The starting design is a 78-residue minibinder that lays its second and third helices, and the loop after them, against an acetyltransferase family protein from Sporomusa.

Target sequence: MYFCREISEADLGALPDLAAELGYKVTIEEIKETVSCLENDETNKLFIAETEDKMVIGWVHVSIYSTLITKKTAIVLGLVVSSDYRKAGIGRMLMEKAELWAQAKGCLGIRLYSNITRTEAHQFYHRLGYEETANSLLLQKCLDNKPSVLFHK

Starting design: SEDEELLRKANEAIALGKKAIKEGNGKGQIIQLKKLVILLDIYEYRWRKTGEKKYKEMLEKILEMILEISDRFEELLS

Modelled complex:
């Protein structure tokens, strides 16, 4: 059984082990510094996925922005799932948590950038209801009852 | 001008993003990624409204930097 929750200060010690175990290009220090963005910024949220044994197996970083052109929108800035757990629905669980948070914050949509060469990731996002925009590297999902165009065509 | 200020901000965000990657500065990478996302929205809007080549050229540079940072923070099904 797997759990998804907000990151806490106690989880900071587990992040270095996650990075080392996953073999990512992102270093332990880069992960720690990413988490430090949360302490004084209510526009950012980081959720972790963990096993019953409290082993951190993934995380998602979601942020909120708006501009004069773009209404309040969430952006996924990072999504990492342990290779040992990828077919266990962890990515879906993390993304759904990010989406619920964005919706609770009043975001009209949630977006992410994913390299077009990551075909399996794009397929994953499609199964979650994300669609490519005219910019094929940007995927988005509407978070209200009536779909609205968050991306100008 | 407003156009020159926007260009300065875009070039600065790209340069700081590259520096943050080189130095292993995760906070710096995320800060610049968020700025680049906002700048990309603005440049895409201006490109759509004007068709001017300079806006298309800059939005491509911004997008390249966005992907360089994003690839480091996306590991799902690779």
């Amino acid at each position: 059984m797997y759990f998804c929750r907000e990151i806490s200060e106690a989880d900071l010690g587990a992040l270095p082990d996650l990075a080392a175990e996953l073999g990512y290009k992102v270093t332990i220090e880069e992960i720690k510094e990413t988490v430090s963005c949360l302490e004084n910024d209510e526009t950012n949220k980081l959720f972790i996925a963990e096993t019953e044994d409290k082993m951190v197996i993934g995380w998602v970083h979601v942020s909120i922005y708006s501009t004069l052109i773009t209404k309040k929108t969430a952006i996924v800035l990072g999504l990492v799932v342990s290779s040992d757990y990828r077919k266990a629905g962890i990515g879906r669980m993390l993304m759904e948590k990010a989406e619920l948070w964005a919706q609770a914050k009043g975001c009209l949509g949630i977006r992410l950038y994913s390299n077009i060469t990551r075909t399996e990731a794009h397929q994953f996002y499609h199964r979650l209801g994300y669609e490519e925009t005219a910019n094929s590297l940007l995927l988005q999902k509407c978070l209200d009852n009536k779909p609205s165009v968050l991306f100008h065509k | 001008s407003e156009d020159e200020e926007l260009l300065r901000k875009a070039n600065e965000a790209i340069a700081l993003g590259k520096k943050a990657i080189k130095e292993g500065n995760g906070k710096g990478q995320i800060i610049q990624l968020k700025k680049l996302v906002i700048l990309l929205d603005i440049y895409e809007y201006r490109w759509r409204k004007t068709g001017e080549k300079k806006y298309k050229e800059m939005l491509e540079k911004i997008l390249e930097m966005i992907l360089e940072i994003s690839d480091r923070f996306e590991e799902l099904l690779s």

Every structure and binding effect here is a computed estimate, not a measurement.

The binder's V37, L40, L63 and I66 gather around target Y113, while its D41 pairs with target R111 and its D71 and E74 with target R118. Backbone hydrogen bonds tie binder positions 73 and 75 to a target strand. Each mutant is built on the reference, the best design so far, and its substitutions are kept only if it becomes the new reference.

## R48K/L77P

By the model's reckoning, R48K/L77P binds more strongly than the start, and it becomes the reference. L77 lies against target E120 and F124, whereas proline rests on target S83 and R86 and may stiffen the loop. Position 48 has no steady contact either way, though this pair alone cannot apportion credit.

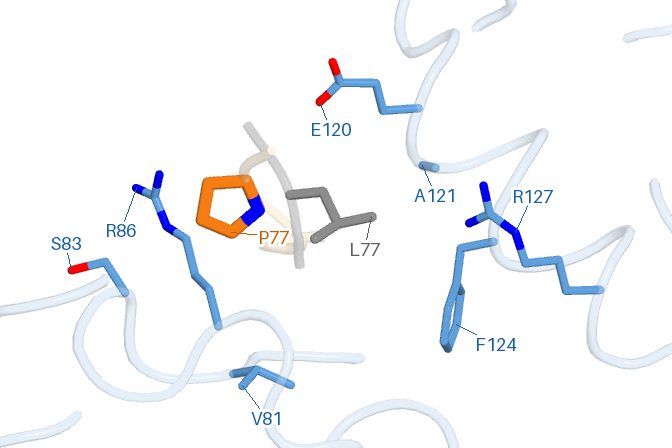
L77P near target S83, R86, E120 and F124, with the old side chain gray, the new one orange and target residues blue. Dashes in these pictures mark polar contacts in a single prediction; the text follows the consensus of the predictions, so the two can differ.

## P77I

P77I seems, in the prediction, to bind less strongly than the reference. Isoleucine trades target S83 and R86 for K87, and binder S78 loses its hydrogen bond to target E120. Proline's constrained shape may matter more here than hydrophobic bulk.

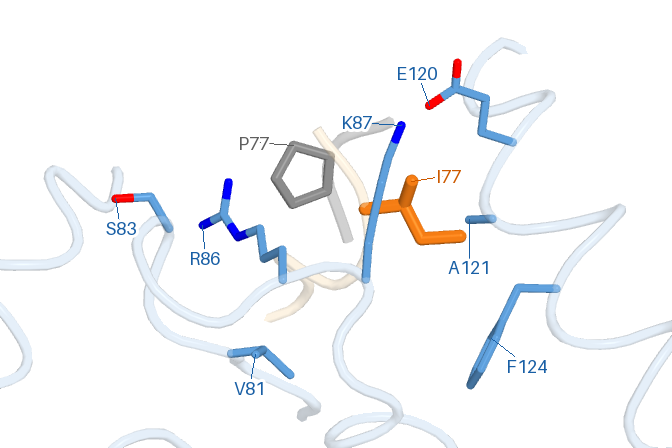
P77I with target S83, R86 and K87.

## V37L/E74D

After V37L/E74D, a large loss in affinity is expected. In the reference, V37 nestles among target Y65, I75 and Y113, while E74 bonds to target S114, Y125 and R118. The mutant cannot be placed reliably; leucine might crowd its site, aspartate might fall short, or both.

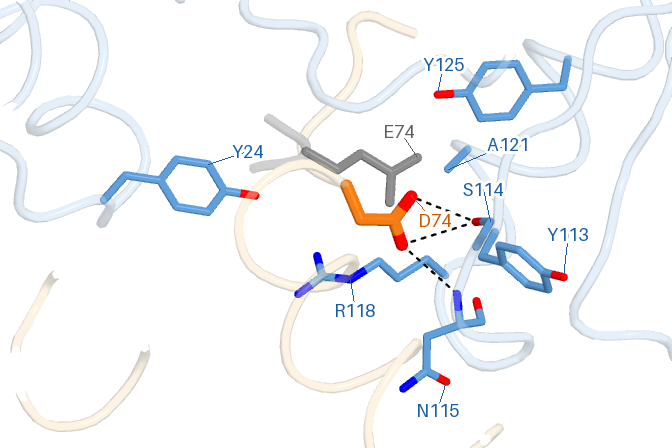
E74D with target S114, R118 and Y125.

## F73V/S78D

The model rates F73V/S78D a far weaker binder than the reference. F73 touches target V26 and bonds backbone to backbone with target L79; S78 hydrogen-bonds to target E120. Without a trustworthy mutant complex, neither substitution can be singled out.

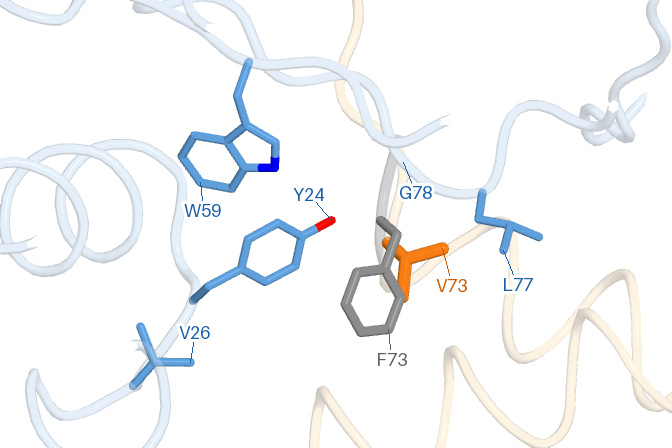
F73V with target Y24, V26 and L77.

## I42K

I42K appears to weaken predicted binding. Isoleucine leans on target I69, but lysine finds no lasting partner, and binder V37 slips off target I75. A charged side chain probably suits this hydrophobic spot poorly.

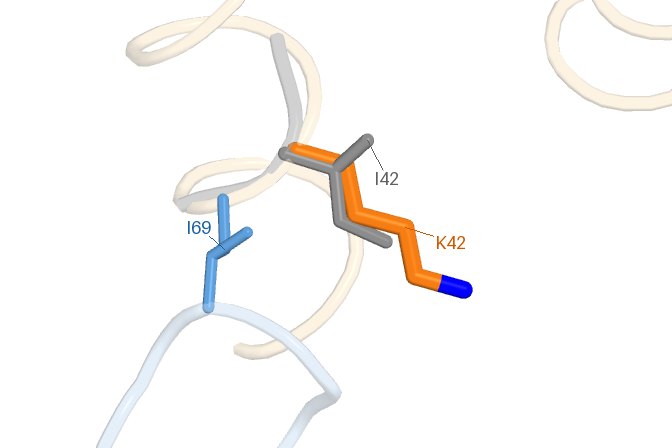
I42K beside target I69.

## L40V/L63K

With L40V/L63K, computed affinity stays about level with the reference. Both leucines press on target Y113; valine only grazes it, and lysine turns to target N135. Binder L67 picks up target N115, which may partly compensate.

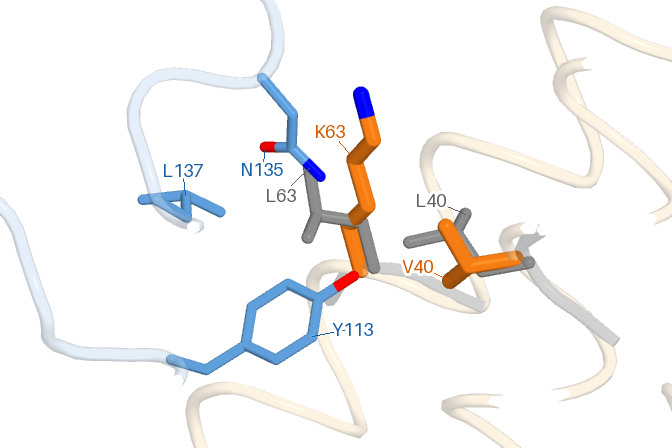
L40V/L63K with target Y113, N135 and L137.

## D41R

The model makes D41R a much weaker binder. Aspartate hydrogen-bonds to target Y65 and T70 and forms a salt bridge with target R111. No reliable arrangement emerges for the mutant, plausibly because a longer, positive side chain disrupts that network and repels the target's arginine.

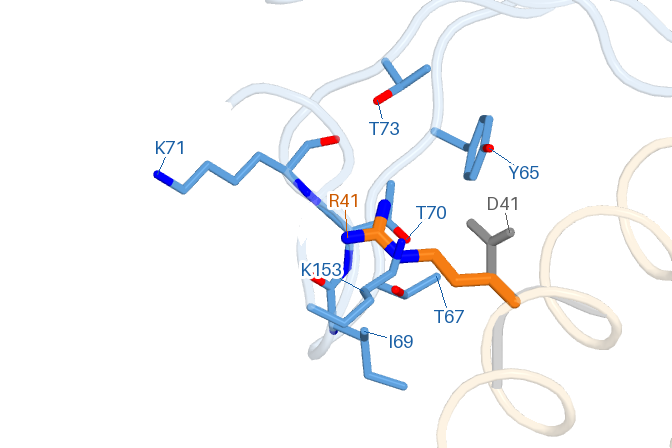
D41R, overlaid on the reference pose, near target Y65, T67 and T70.

## E75K

E75K looks stronger in predicted binding and becomes the reference. The backbone bonds to target L79 and V81 survive, as does contact with target V80, and lysine also reaches target E21 and L22. Its long chain and positive charge plausibly suit this mix of hydrophobic and acidic neighbors.

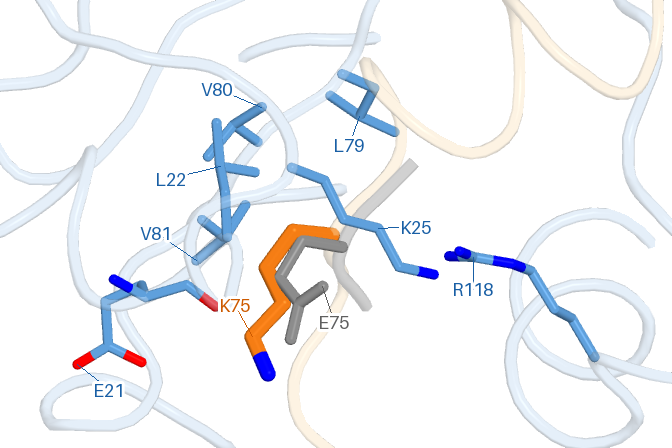
E75K with target E21, L22 and V80.

## E44H

After E44H, the binder is expected to lose affinity. Glutamate forms a salt bridge with target K153, while histidine holds no consistent contact. Losing the negative charge is the likely cost, despite new contacts elsewhere.

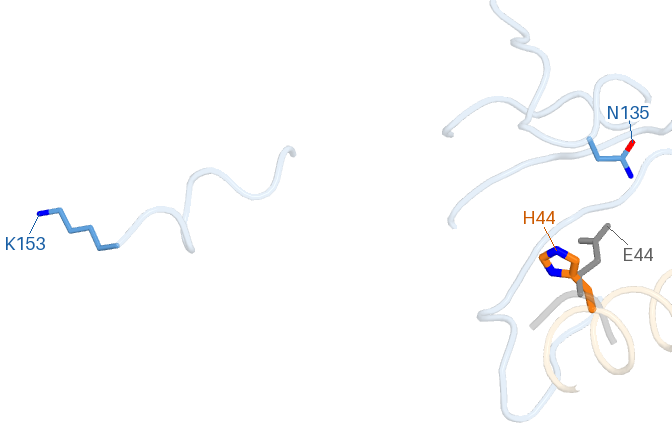
E44H with target N135 and K153.

## R72K

By the model's estimate, R72K binds about as well as the reference. Arginine only brushes target L22, and lysine settles against target Y24. The substitution preserves the charge and apparently gives up little.

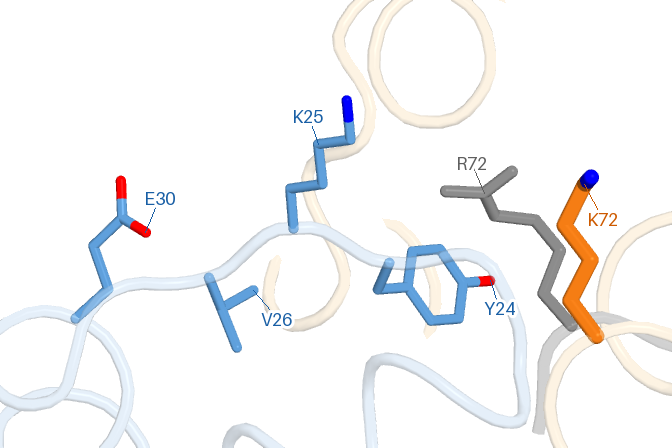
R72K with target Y24, V26 and E30.

## L63Y/F73M

L63Y/F73M seems far weaker in modelled binding. Tyrosine keeps target L137 but exchanges target Y113 for a hydrogen bond to N135. Methionine retains the backbone bond to target L79, while binder E74 sits less snugly against target R118. These modest shifts do not explain so large a drop or isolate its source.

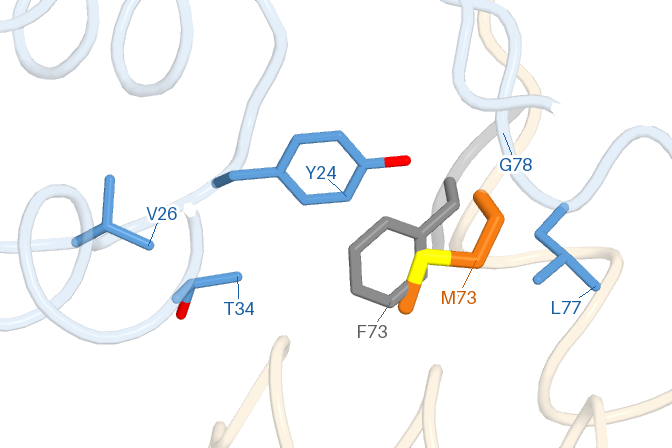
F73M with target Y24, V26 and L77.

## D71L

D71L brings a steep predicted loss in affinity. Aspartate hydrogen-bonds to target N115 and pairs with the charge of target R118. Leucine's side chain can do neither, which may be why the mutant has no convincing placement.

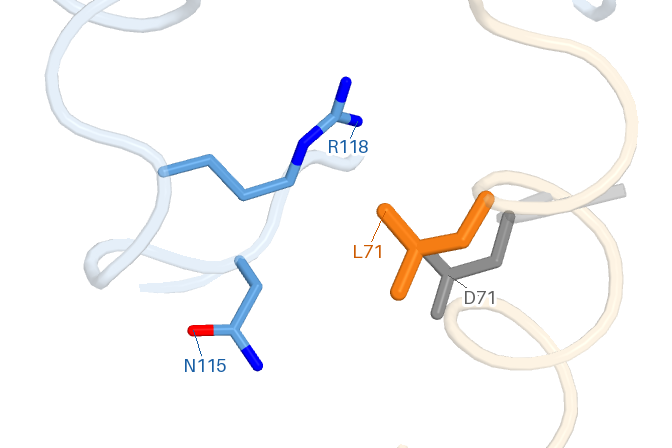
D71L with target N115 and R118.

## K48R

The model judges K48R about as good a binder as the reference. Lysine just skims target K153, and arginine has no stable contact. Since this reversal matters so little, the first mutant's gain probably comes from L77P.

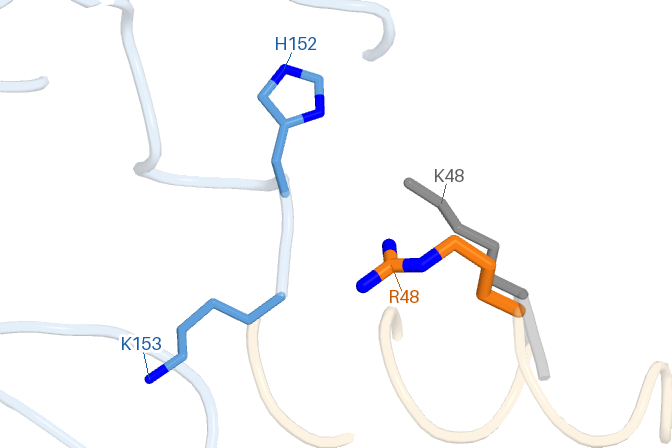
K48R near target H152 and K153.

## I38V/E44R

I38V/E44R is predicted to bind much less strongly. Valine still meets target Y65, but arginine gives up the salt bridge to target K153 for glancing contacts with target Y113, N135 and L138. Binder K34 also swaps its bond to the backbone of target I64 for a salt bridge with target D41. Charge reversal is a plausible cause, given E44H, though I38V may contribute.

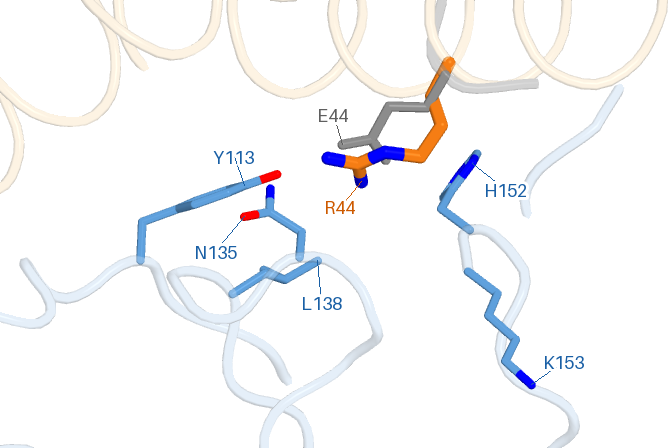
E44R with target Y113, N135, L138 and K153.

## P77L

After P77L, computed affinity falls. Leucine returns to target E120 and F124, abandoning proline's place against target V81, S83 and R86, and binder L76 loses target A121. This single reversal supports proline as the useful half of the first mutant.

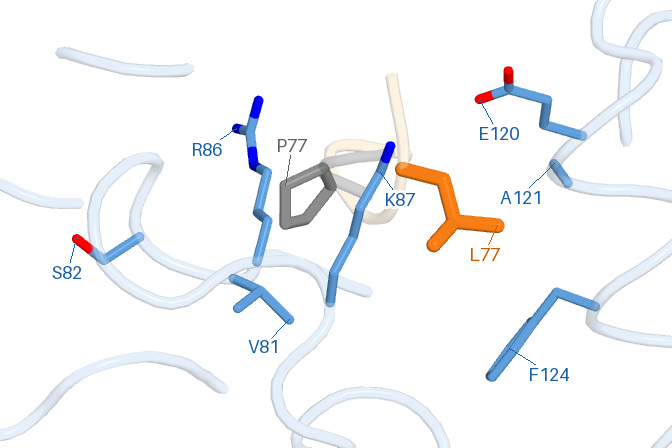
P77L with target V81, R86, E120 and F124.

## G26M/K27L

By the model's reckoning, G26M/K27L is a stronger binder, and it becomes the reference. Where glycine has no dependable contact, methionine reaches target Y24 and V26. Where lysine only brushes a target helix, leucine sits against that helix's T34, C37 and L38. Binder I30 also shifts from target L77 to L38. Added hydrophobic packing likely helps, though the substitutions cannot be credited separately.

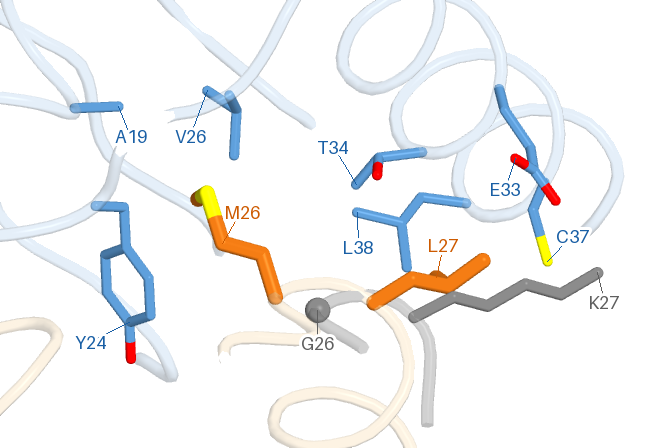
G26M/K27L with target Y24, V26, T34, C37 and L38.

## S78N

S78N appears about level with the reference in predicted binding. Asparagine keeps serine's hydrogen bond to target E120 and adds some contact with it, so either small polar side chain seems adequate.

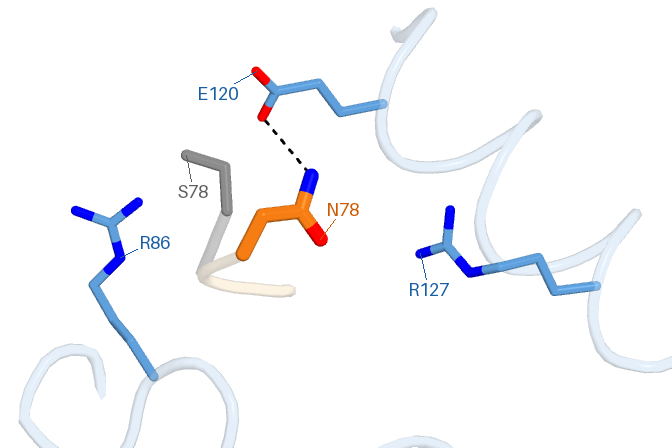
S78N with target R86, E120 and R127.

## M26Y

With M26Y, a loss in affinity is expected. Tyrosine keeps target Y24 but leaves target V26 for T34 and W59, and binder I30 comes off target L38. The rigid ring may fit less comfortably than flexible methionine.

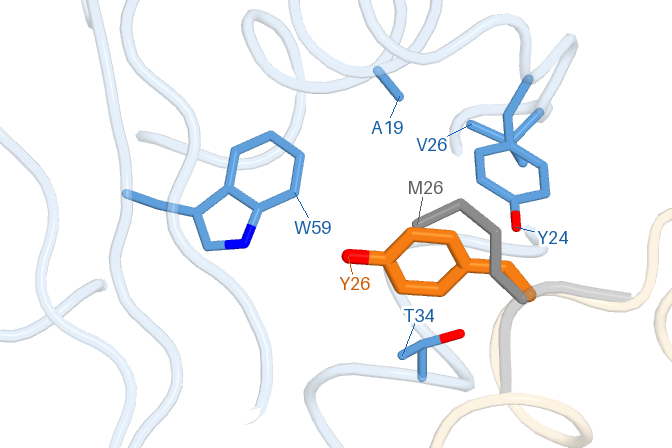
M26Y with target Y24, V26, T34 and W59.

## What the target wants

The best design overall carries G26M/K27L/R48K/E75K/L77P and is predicted to bind far better than the start, with a confidently modelled interface.

Final design: SEDEELLRKANEAIALGKKAIKEGNMLGQIIQLKKLVILLDIYEYRWKKTGEKKYKEMLEKILEMILEISDRFEKLPS

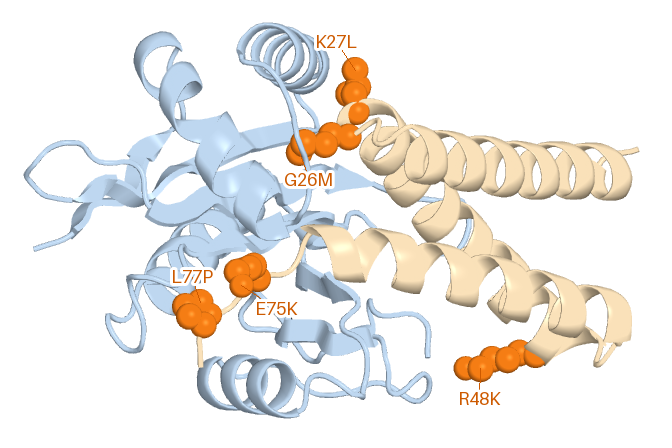
The final complex, with the target pale blue, the binder pale orange and side chains that differ from the start as orange spheres.

The predictions favor acidic anchors on the binder: D41 facing target R111, and D71 facing target N115 and R118. E74 probably belongs with them, though it changes only in a pair. Glutamate is also preferred at 44, where it meets target K153 or, in the final design, N135.

Around these anchors, they favor hydrophobic side chains: M26 and L27 together against target Y24, V26 and the nearby helix, and isoleucine over lysine at 42. The binder's loop does best with lysine at 75, its backbone bonded to the target strand, and proline at 77.

Binder positions 48, 72 and 78 tolerate conservative substitutions, and L40V/L63K is roughly neutral. The predictions argue against removing or reversing the anchoring charges, placing tyrosine at 26, or using leucine or isoleucine at 77. V37, I38 and F73 are safest left alone, since every pair that alters one fares far worse, although their individual roles remain unresolved.